# Mutating an antibody Fv against GpW

The surface this antibody Fv covered on GpW, a protein from Alphaproteobacteria, was largely helical, mixing acidic side chains with leucines beside a short strand and its loops. Every structure and binding outcome here came from prediction, and none from measurement.

Target sequence: MASVTEMQQRLEALLEARDSGALTVRHGDKSVTYRSDSEMAAAIASLEDRISAAQGLRPSRIIYPRTSKGY

Starting Fv: VH: EVQLVESGPALVKPTQTLTLTCSFSGFSLSTSGGETSWIRQPPGKALEWLALIARRGSGPYITYSSSLKTRLTISKDTSKSQVVLTMTNMDPVDTATYYCARRVPRKSLSSPLKELWGRGTLVTVSS VL: QPVLTQPPSASGTPGQRVTISCSGSSSNTVIYLISWYQQVPGTAPKLLIYGNSRRASGVPDRFSGSKSATSASLAISGLQSEDEADYYCAATLLRRGRITVFGGGTKLTVL

The predicted pose of the binder on its target:
Amino acid sequence: MASVTEMQQRLEALLEARDSGALTVRHGDKSVTYRSDSEMAAAIASLEDRISAAQGLRPSRIIYPRTSKGY
Amino acid sequence: EVQLVESGPALVKPTQTLTLTCSFSGFSLSTSGGETSWIRQPPGKALEWLALIARRGSGPYITYSSSLKTRLTISKDTSKSQVVLTMTNMDPVDTATYYCARRVPRKSLSSPLKELWGRGTLVTVSS
Amino acid sequence: QPVLTQPPSASGTPGQRVTISCSGSSSNTVIYLISWYQQVPGTAPKLLIYGNSRRASGVPDRFSGSKSATSASLAISGLQSEDEADYYCAATLLRRGRITVFGGGTKLTVL
């Protein structure tokens, strides 16, 4: 099971790859290729939700629409 | 092999607009990803992050300090290998050394991150 | 709006282990990552630690970082005279569009 620390490191890695304009994330011999930036954004949002749940910071799994400031 | 050099005016009068340039040598911005940030430090005081420019998909990704975002604009000029920061309505409290910094893109995220800094440029704002 | 609080100073003698703390607010549900920077007076900052605990390229393993829910710590083991510098923690706030906030800095003196 991934610890909160491991998930946060994965989140940083995923954000760094996304912010380089890449769709492929490499970590050693492992790689993941996303079809689009939107797919990467969805993966990032899912990981953020898992981190919040693991820390007890998640008030609800139902997410209302937000303005464009979210990632 | 890669260097960042900040350039801009040493003296600015209150209300004027500051334009700072971060010039890259040893590689081309048009062929390399990565993110560039601007940070300032008033004399004898703490570091203050200002802005970041990177890339997401085919377009730029830009963020600003929450308190300064209405005064800041960051852009990239790939033909000149430069990143430009503009800050409007300068005030004496904006007197600081301004740094640019760049996180070098990694081929594998298992490799340690490298972050390069320019040596900084002092901007004095006085009447 | 989280504020990162660091002690204004710290000290140690050569060979000792010193720690520098960085405390933040947990008043919201914001996920953030901690970095640590070293600044020798008169020079630009240098990245030591990123992603809470990862060492940057070229940083010796006597520098280490850790983070709990609301605080972070930089540890320097085998303290050396060249470690005398200012140290800053920085938090990158992910839900606010990847913005960064610096702590006030800690002046480390090596006696």
């Amino acid at each position: 099971m991934a610890s909160v620390t491991e998930m946060q490191q994965r989140l940083e890695a995923l954000l760094e790859a996304r912010d380089s304009g890449a769709l492929t994330v490499r970590h050693g011999d492992k790689s993941v290729t996303y079809r689009s930036d939107s797919e990467m954004a969805a993966a990032i949002a899912s990981l953020e939700d898992r981190i919040s749940a693991a820390q007890g910071l998640r008030p609800s799994r139902i997410i209302y629409p937000r303005t464009s400031k979210g990632y | 092999e890669v260097q960042l050099v900040e350039s801009g005016p040493a003296l600015v009068k209150p209300t004027q607009t500051l334009t700072l340039t971060c010039s890259f040598s040893g590689f081309s911005l048009s062929t390399s990803g990565g993110e560039t940030s601007w940070i300032r430090q008033p004399p004898g005081k703490a570091l203050e992050w200002l802005a970041l420019i990177a890339r997401r998909g085919s377009g730029p990704y830009i963020t600003y300090s929450s308190s300064l975002k209405t005064r800041l604009t960051i852009s990239k000029d790939t033909s000149k290998s430069q990143v430009v920061l503009t800050m409007t309505n300068m005030d004496p409290v904006d007197t600081a050394t301004y740094y640019c910094a760049r996180r070098v893109p990694r081929k594998s995220l298992s490799s340690p991150l490298k972050e390069l800094w320019g040596r900084g440029t002092l901007v004095t704002v006085s009447s | 709006q989280p504020v990162l609080t660091q002690p204004p100073s710290a000290s140690g003698t050569p060979g000792q282990r010193v720690t520098i703390s960085c405390s933040g607010s947990s008043s919201n549900t914001v996920i953030y990552l901690i970095s640590w920077y070293q600044q020798v007076p008169g020079t630009a900052p240098k990245l030591l630690i990123y992603g809470n605990s990862r060492r940057a390229s070229g940083v010796p393993d006597r520098f280490s970082g850790s983070k709990s829910a609301t605080s972070a710590s930089l540890a320097i083991s085998g303290l050396q005279s060249e470690d005398e510098a200012d140290y800053y923690c920085a938090a990158t706030l992910l839900r606010r569009g990847r913005i960064t906030v610096f702590g006030g800095g800690t002046k480390l003196t090596v006696l």

Numbering is sequential along each chain and follows no antibody scheme. Binder residues are marked heavy-chain or light-chain, and unmarked residues belong to the target.

## Round 1: light-chain T29R

Light-chain T29, in CDR-L1, rested against target L57. The calculation had no real preference between arginine and threonine, so the starting design remained the running best. Arginine kept the same contact.

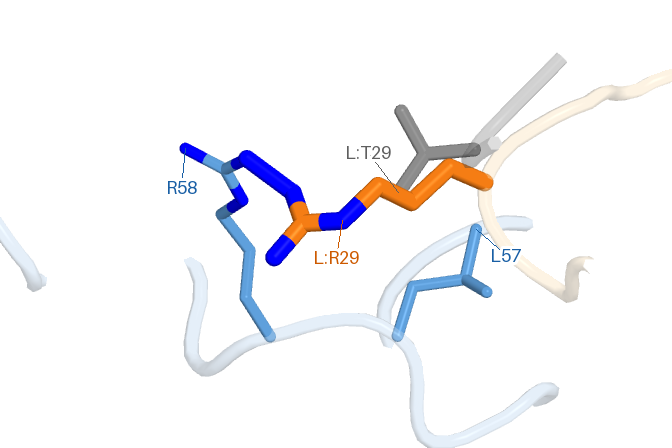
Light-chain T29R near target L57 and R58, with the old side chain gray, the new one orange and target residues blue. Dashes in these pictures mark polar contacts in a single prediction; the description keeps to bonds found in a majority of the models.

## Round 2: heavy-chain R55N and light-chain R98G

Heavy-chain R55 (CDR-H2) hydrogen-bonded to the backbone of D19, S20 and G21, while light-chain R98 (CDR-L3) formed a salt bridge with D19. The pair was strongly disfavored by the calculation and dropped. No reliable binding pose emerged. Losing the salt bridge may have mattered, but this round could not separate the mutations.

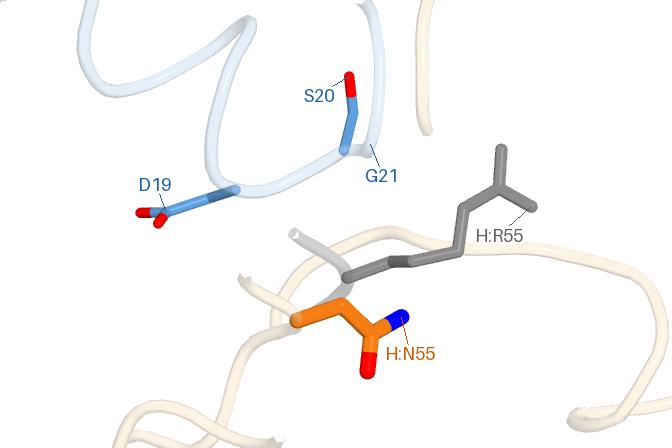
Heavy-chain R55N beside target D19, S20 and G21.

## Round 3: heavy-chain G57N/K107A and light-chain L94V

Heavy-chain G57 (CDR-H2) grazed G21 and D37, heavy-chain K107 (CDR-H3) grazed R26, and light-chain L94 (CDR-L3) lay against L11 and L15. The variant was expected to be a stronger binder and became the running best.

The asparagine reached L23, the alanine stayed peripheral, and the valine kept both leucines while adding E48. Heavy-chain S58 gained a hydrogen bond to D37 and heavy-chain R106 a salt bridge to E12, though heavy-chain R55 lost its bond to S20. Broader contact probably helped, but no single mutation could be credited.

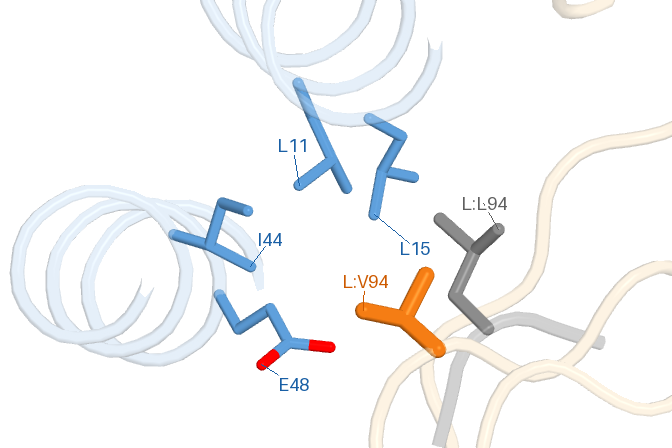
Light-chain L94V among target L11, L15, I44 and E48.

## Round 4: heavy-chain G33Y and light-chain N28W

Heavy-chain G33 (CDR-H1) scarcely reached S20, and light-chain N28 (CDR-L1) leaned on L57. Expected to be a much weaker binder, this variant was discarded. It could not be placed confidently, perhaps because one or both aromatic side chains lacked room.

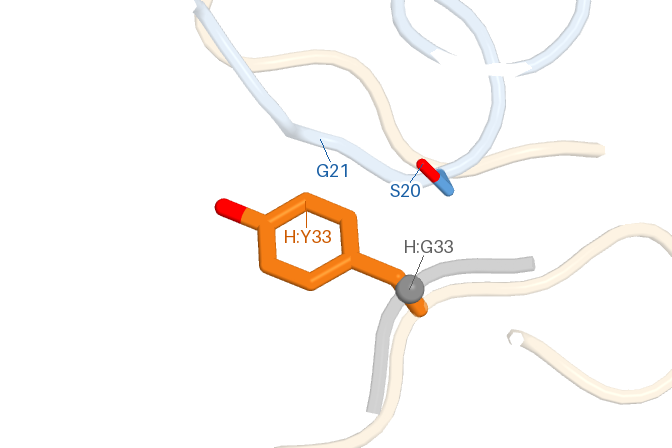
Heavy-chain G33Y near target S20 and G21.

## Round 5: heavy-chain R55F/R56T/L113A

Heavy-chain R55 made a backbone hydrogen bond with G21, heavy-chain R56 touched R18 and salt-bridged D19, and heavy-chain L113 (CDR-H3) brushed E16. The calculation heavily disfavored the trio, and the running best stood. With no trustworthy pose, loss of the D19 charge partner was only a plausible cause.

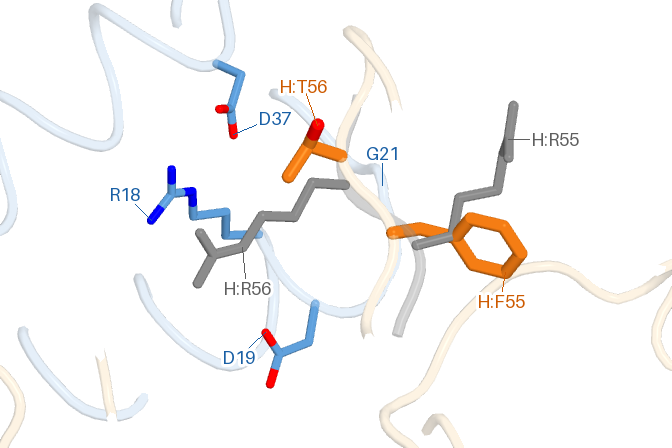
Heavy-chain R55F/R56T with target R18, D19, G21 and D37.

## Round 6: heavy-chain R55E and light-chain L33V

Heavy-chain R55 bonded to G21 through its backbone, and light-chain L33 (CDR-L1) sat against E12. Together the mutations were strongly disfavored and were not kept. The pose was uncertain, although a new glutamate near D19 could have been repelled.

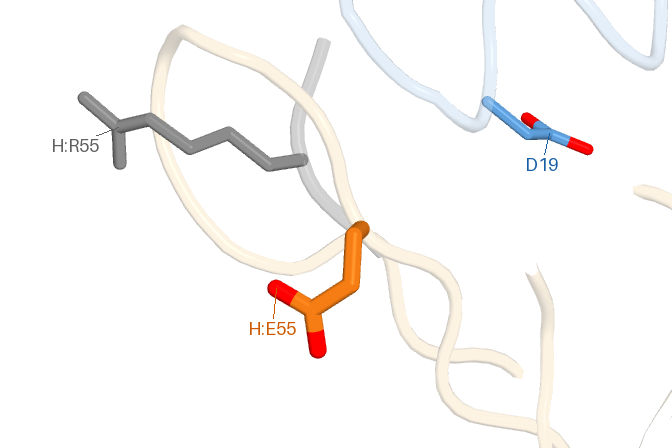
Heavy-chain R55E beside target D19.

## Round 7: heavy-chain L113V

Heavy-chain L113 made only glancing contact with E16. Valine left predicted binding about the same and was not adopted. It was equally marginal to the interface, which probably explained the tolerance.

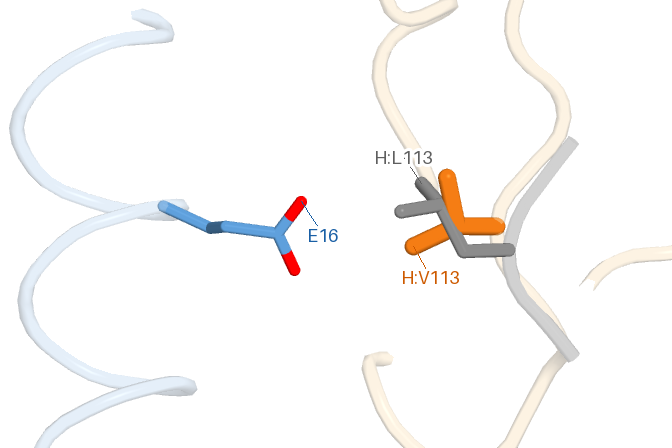
Heavy-chain L113V near target E16.

## Round 8: heavy-chain A54Y and light-chain R54Y/V94K

Heavy-chain A54 (CDR-H2) pressed against D19, light-chain R54 (CDR-L2) skimmed E12 and H27, and light-chain V94 contacted L11, L15 and E48. The result was expected to be a far weaker binder and was set aside. No dependable complex was predicted. Crowding at D19 and a charge against the leucines were both possible causes.

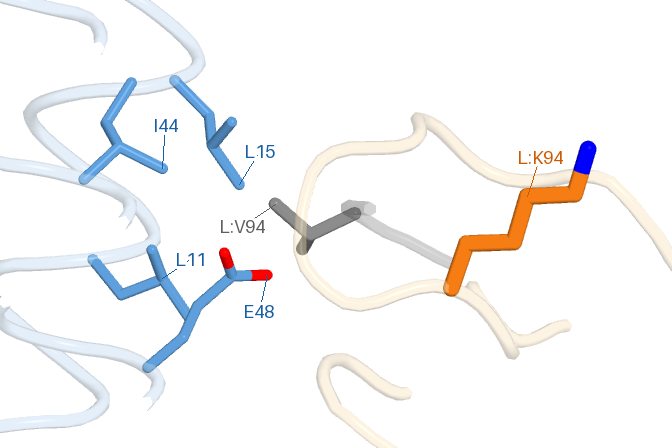
Light-chain V94K, overlaid on the earlier design's pose, with target L11, L15, I44 and E48.

## Round 9: light-chain G51R

Light-chain G51, in CDR-L2, lightly touched E12. Arginine was sharply disfavored by the calculation, so glycine stayed. The variant had no convincing pose. Despite the nearby acids, the site may have needed glycine's small size or backbone freedom more than a positive charge.

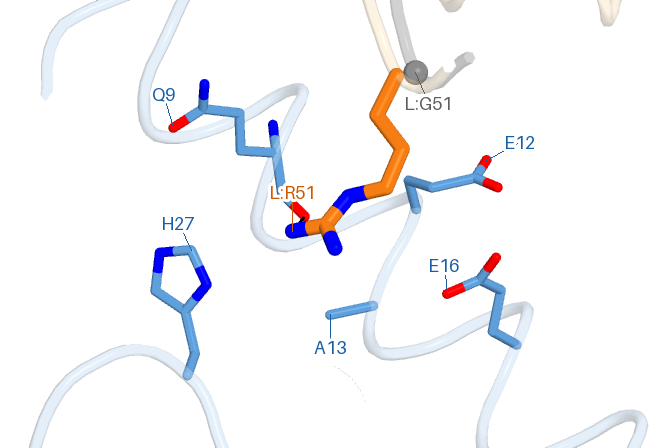
Light-chain G51R with target Q9, E12, A13, E16 and H27.

## Round 10: heavy-chain E35P

Heavy-chain E35, in CDR-H1, held its negative charge close to that of D19. With proline there, the design was expected to be a much stronger binder and became the running best.

Proline packed against D19, while light-chain N28 lost its packing with L57. The likeliest explanation was relief of repulsion between two carboxylates. Whether proline's rigidity also helped was unresolved.

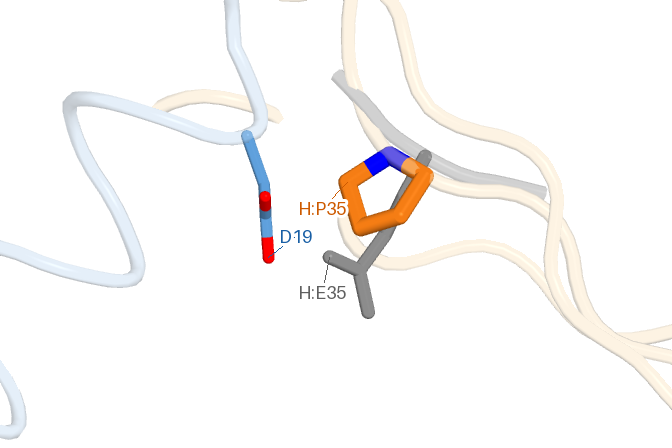
Heavy-chain E35P beside target D19.

## Round 11: light-chain Y32A/G51Y

Light-chain Y32 (CDR-L1) had no consistent target contact, and light-chain G51 just reached E12. The calculation strongly disfavored the pair, which was dropped.

The alanine made no steady contact, while the new tyrosine met E12 and hydrogen-bonded to E16. However, heavy-chain P35 lost D19, and heavy-chain S108 and L109 lost their bonds to the backbone of G28 and R26. As with arginine, bulk in place of this glycine may have disturbed the wider fit, though the alanine could have contributed.

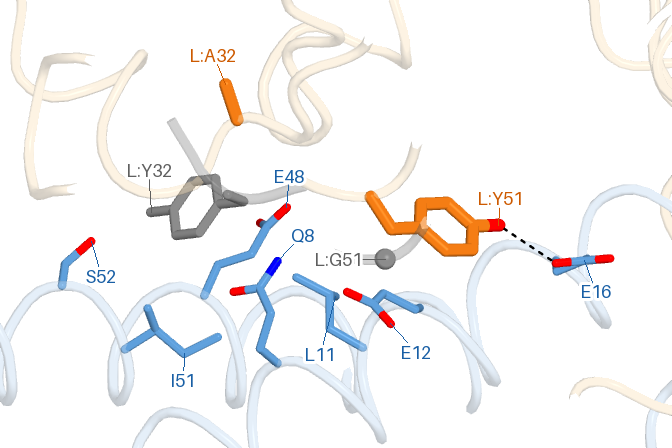
Light-chain Y32A/G51Y with target Q8, L11, E12, E16 and E48.

## Round 12: heavy-chain R56V/N57P

Heavy-chain R56 paired with D19 while lying against the like-charged R18, and heavy-chain N57 touched L23. This variant was expected to be a weaker binder and was not retained.

Valine contacted R18 and D37, proline spread across R18, G21, L23, D37 and M40, and heavy-chain R55 gained a backbone bond with D19. These additions apparently did not repay the lost salt bridge.

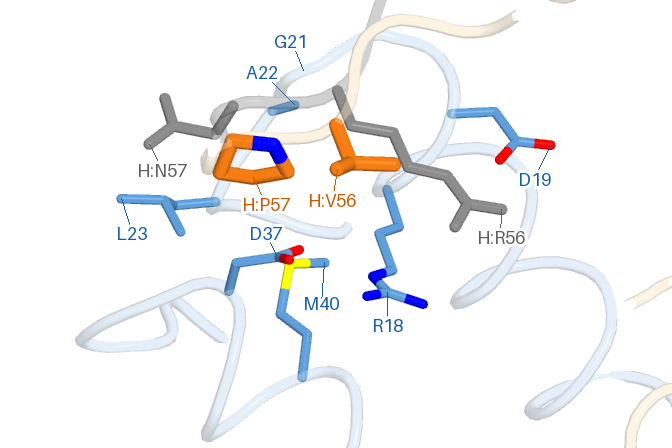
Heavy-chain R56V/N57P with target R18, D19, G21, L23, D37 and M40.

## Round 13: heavy-chain L109Q/S110F

In CDR-H3, heavy-chain L109 touched A13 and bonded backbone to backbone with R26, while heavy-chain S110 brushed H27 and G28. The pair was neither favored nor disfavored, leaving the running best unchanged.

Glutamine lay against R26 and hydrogen-bonded to H27, and phenylalanine covered G28. These gains seemingly offset the loss of the R26 backbone bond and of the bond from heavy-chain S108 to G28.

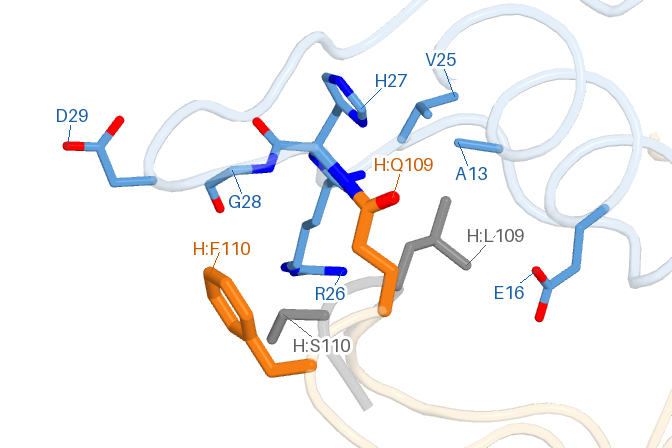
Heavy-chain L109Q/S110F with target A13, R26, H27 and G28.

## Round 14: heavy-chain G33H/G34N

Both heavy-chain glycines, in CDR-H1, sat at the fringe of D19 and S20. Predicted binding hardly moved, and the glycines were kept. The new side chains also stayed peripheral. Heavy-chain S110 gained a hydrogen bond to G28 and light-chain R98 a salt bridge to E16, without evident benefit.

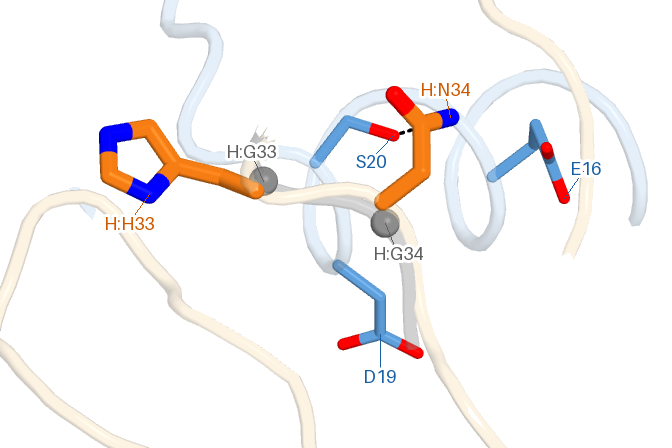
Heavy-chain G33H/G34N near target E16, D19 and S20.

## Round 15: heavy-chain S108D/L109G

Heavy-chain S108 hydrogen-bonded to the G28 backbone, and heavy-chain L109 contacted A13 and the R26 backbone. The calculation favored this pair, making it the running best.

Both hydrogen bonds survived, and the aspartate packed against R26. Heavy-chain S110 added a bond to G28, heavy-chain R56 reached D37, and light-chain R54 met Q9. An acid may have suited the positive R26, or glycine may have let the loop settle, but neither was tested alone.

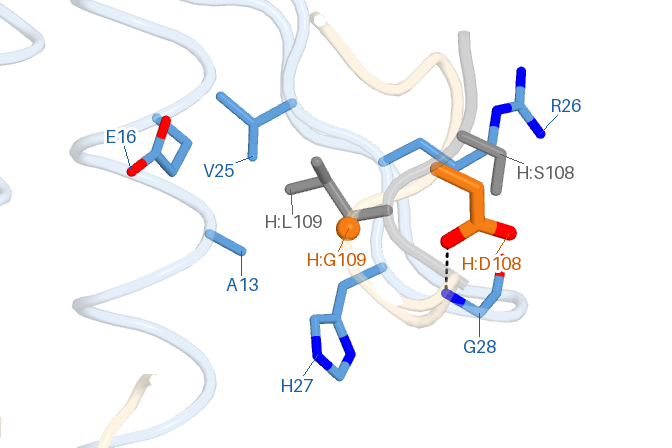
Heavy-chain S108D/L109G with target A13, R26, H27 and G28.

## Round 16: light-chain N28V

Light-chain N28 now only skirted L57. Valine was expected to bind about equally well and was not carried forward. It made no lasting contact. Light-chain V30 picked up L57 as heavy-chain R56 lost D37, apparently an even trade.

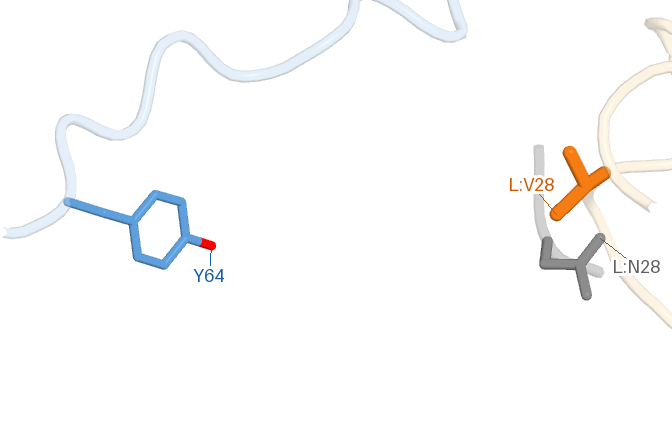
Light-chain N28V with target Y64.

## Round 17: heavy-chain R56N and light-chain R96Y

Heavy-chain R56 touched R18 and D37 and salt-bridged D19, whereas light-chain R96 (CDR-L3) had no stable contact. Strongly disfavored by the calculation, the pair was rejected.

Asparagine kept R18 and D37 but lost D19, and tyrosine found no steady partner. Heavy-chain S58, R103 and P105 lost their contacts with D37, E16 and S20, respectively, although heavy-chain R55 gained a backbone bond to D19 and heavy-chain R106 a salt bridge to E16. The missing D19 salt bridge was again a likely factor.

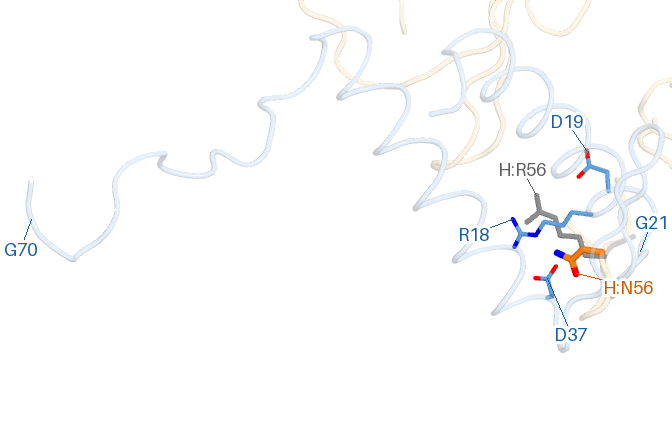
Heavy-chain R56N with target R18, D19, G21 and D37.

## Round 18: heavy-chain R55N and light-chain T29R

Heavy-chain R55 held its backbone bond with G21, and light-chain T29 now rested on target R58. The calculation rated the variant level with the running best, which stayed.

Asparagine made backbone bonds with D19 and G21, arginine kept the R58 contact, and heavy-chain S110 lost its G28 bond. Backbone bonding evidently did not require arginine at heavy-chain 55. That pointed toward light-chain R98G as the problem in round 2, although the background had since changed.

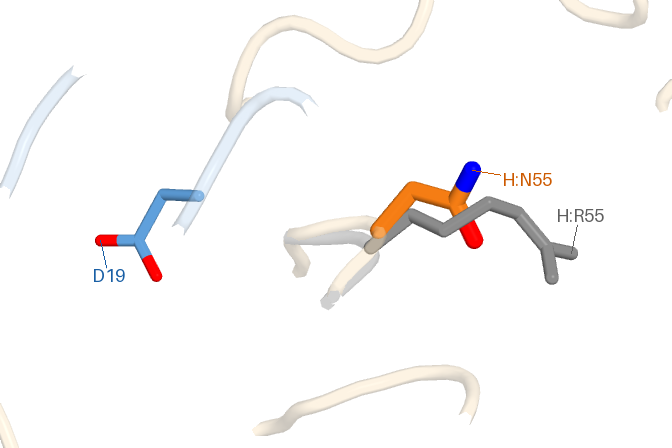
Heavy-chain R55N beside target D19.

## The final design and what GpW wants

The best design came from round 15 and carried heavy-chain E35P/G57N/K107A/S108D/L109G with light-chain L94V. It was expected to be a much stronger binder than the start, and its interface was confidently predicted.

Final Fv: VH: EVQLVESGPALVKPTQTLTLTCSFSGFSLSTSGGPTSWIRQPPGKALEWLALIARRNSGPYITYSSSLKTRLTISKDTSKSQVVLTMTNMDPVDTATYYCARRVPRADGSSPLKELWGRGTLVTVSS VL: QPVLTQPPSASGTPGQRVTISCSGSSSNTVIYLISWYQQVPGTAPKLLIYGNSRRASGVPDRFSGSKSATSASLAISGLQSEDEADYYCAATLVRRGRITVFGGGTKLTVL

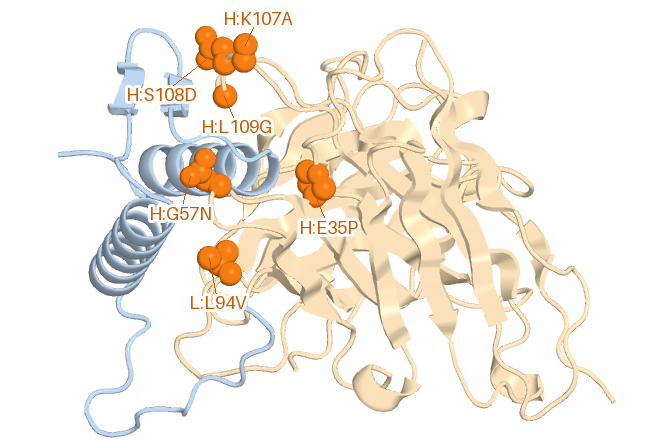
The final complex, with the target pale blue, the binder pale orange and side chains that differ from the start as orange spheres.

The predictions favored positive partners for the target's acidic helix: heavy-chain R56 and light-chain R98 at D19, heavy-chain R103 and light-chain R98 at E16, and heavy-chain R106 at E12. The clearest single gain came from replacing the acid at heavy-chain 35 with neutral proline.

Around these charges, the favored design placed a compact hydrophobic residue at light-chain 94 against L11 and L15, and small polar residues at heavy-chain 57 and 58 against L23 and D37. Heavy-chain D108, G109 and S110 hydrogen-bonded to the backbone at R26 and G28.

The predictions argued against an acid beside D19 and against bulk at light-chain 51. They also disfavored every variant lacking heavy-chain R56 or light-chain R98, although those losses always came with other mutations.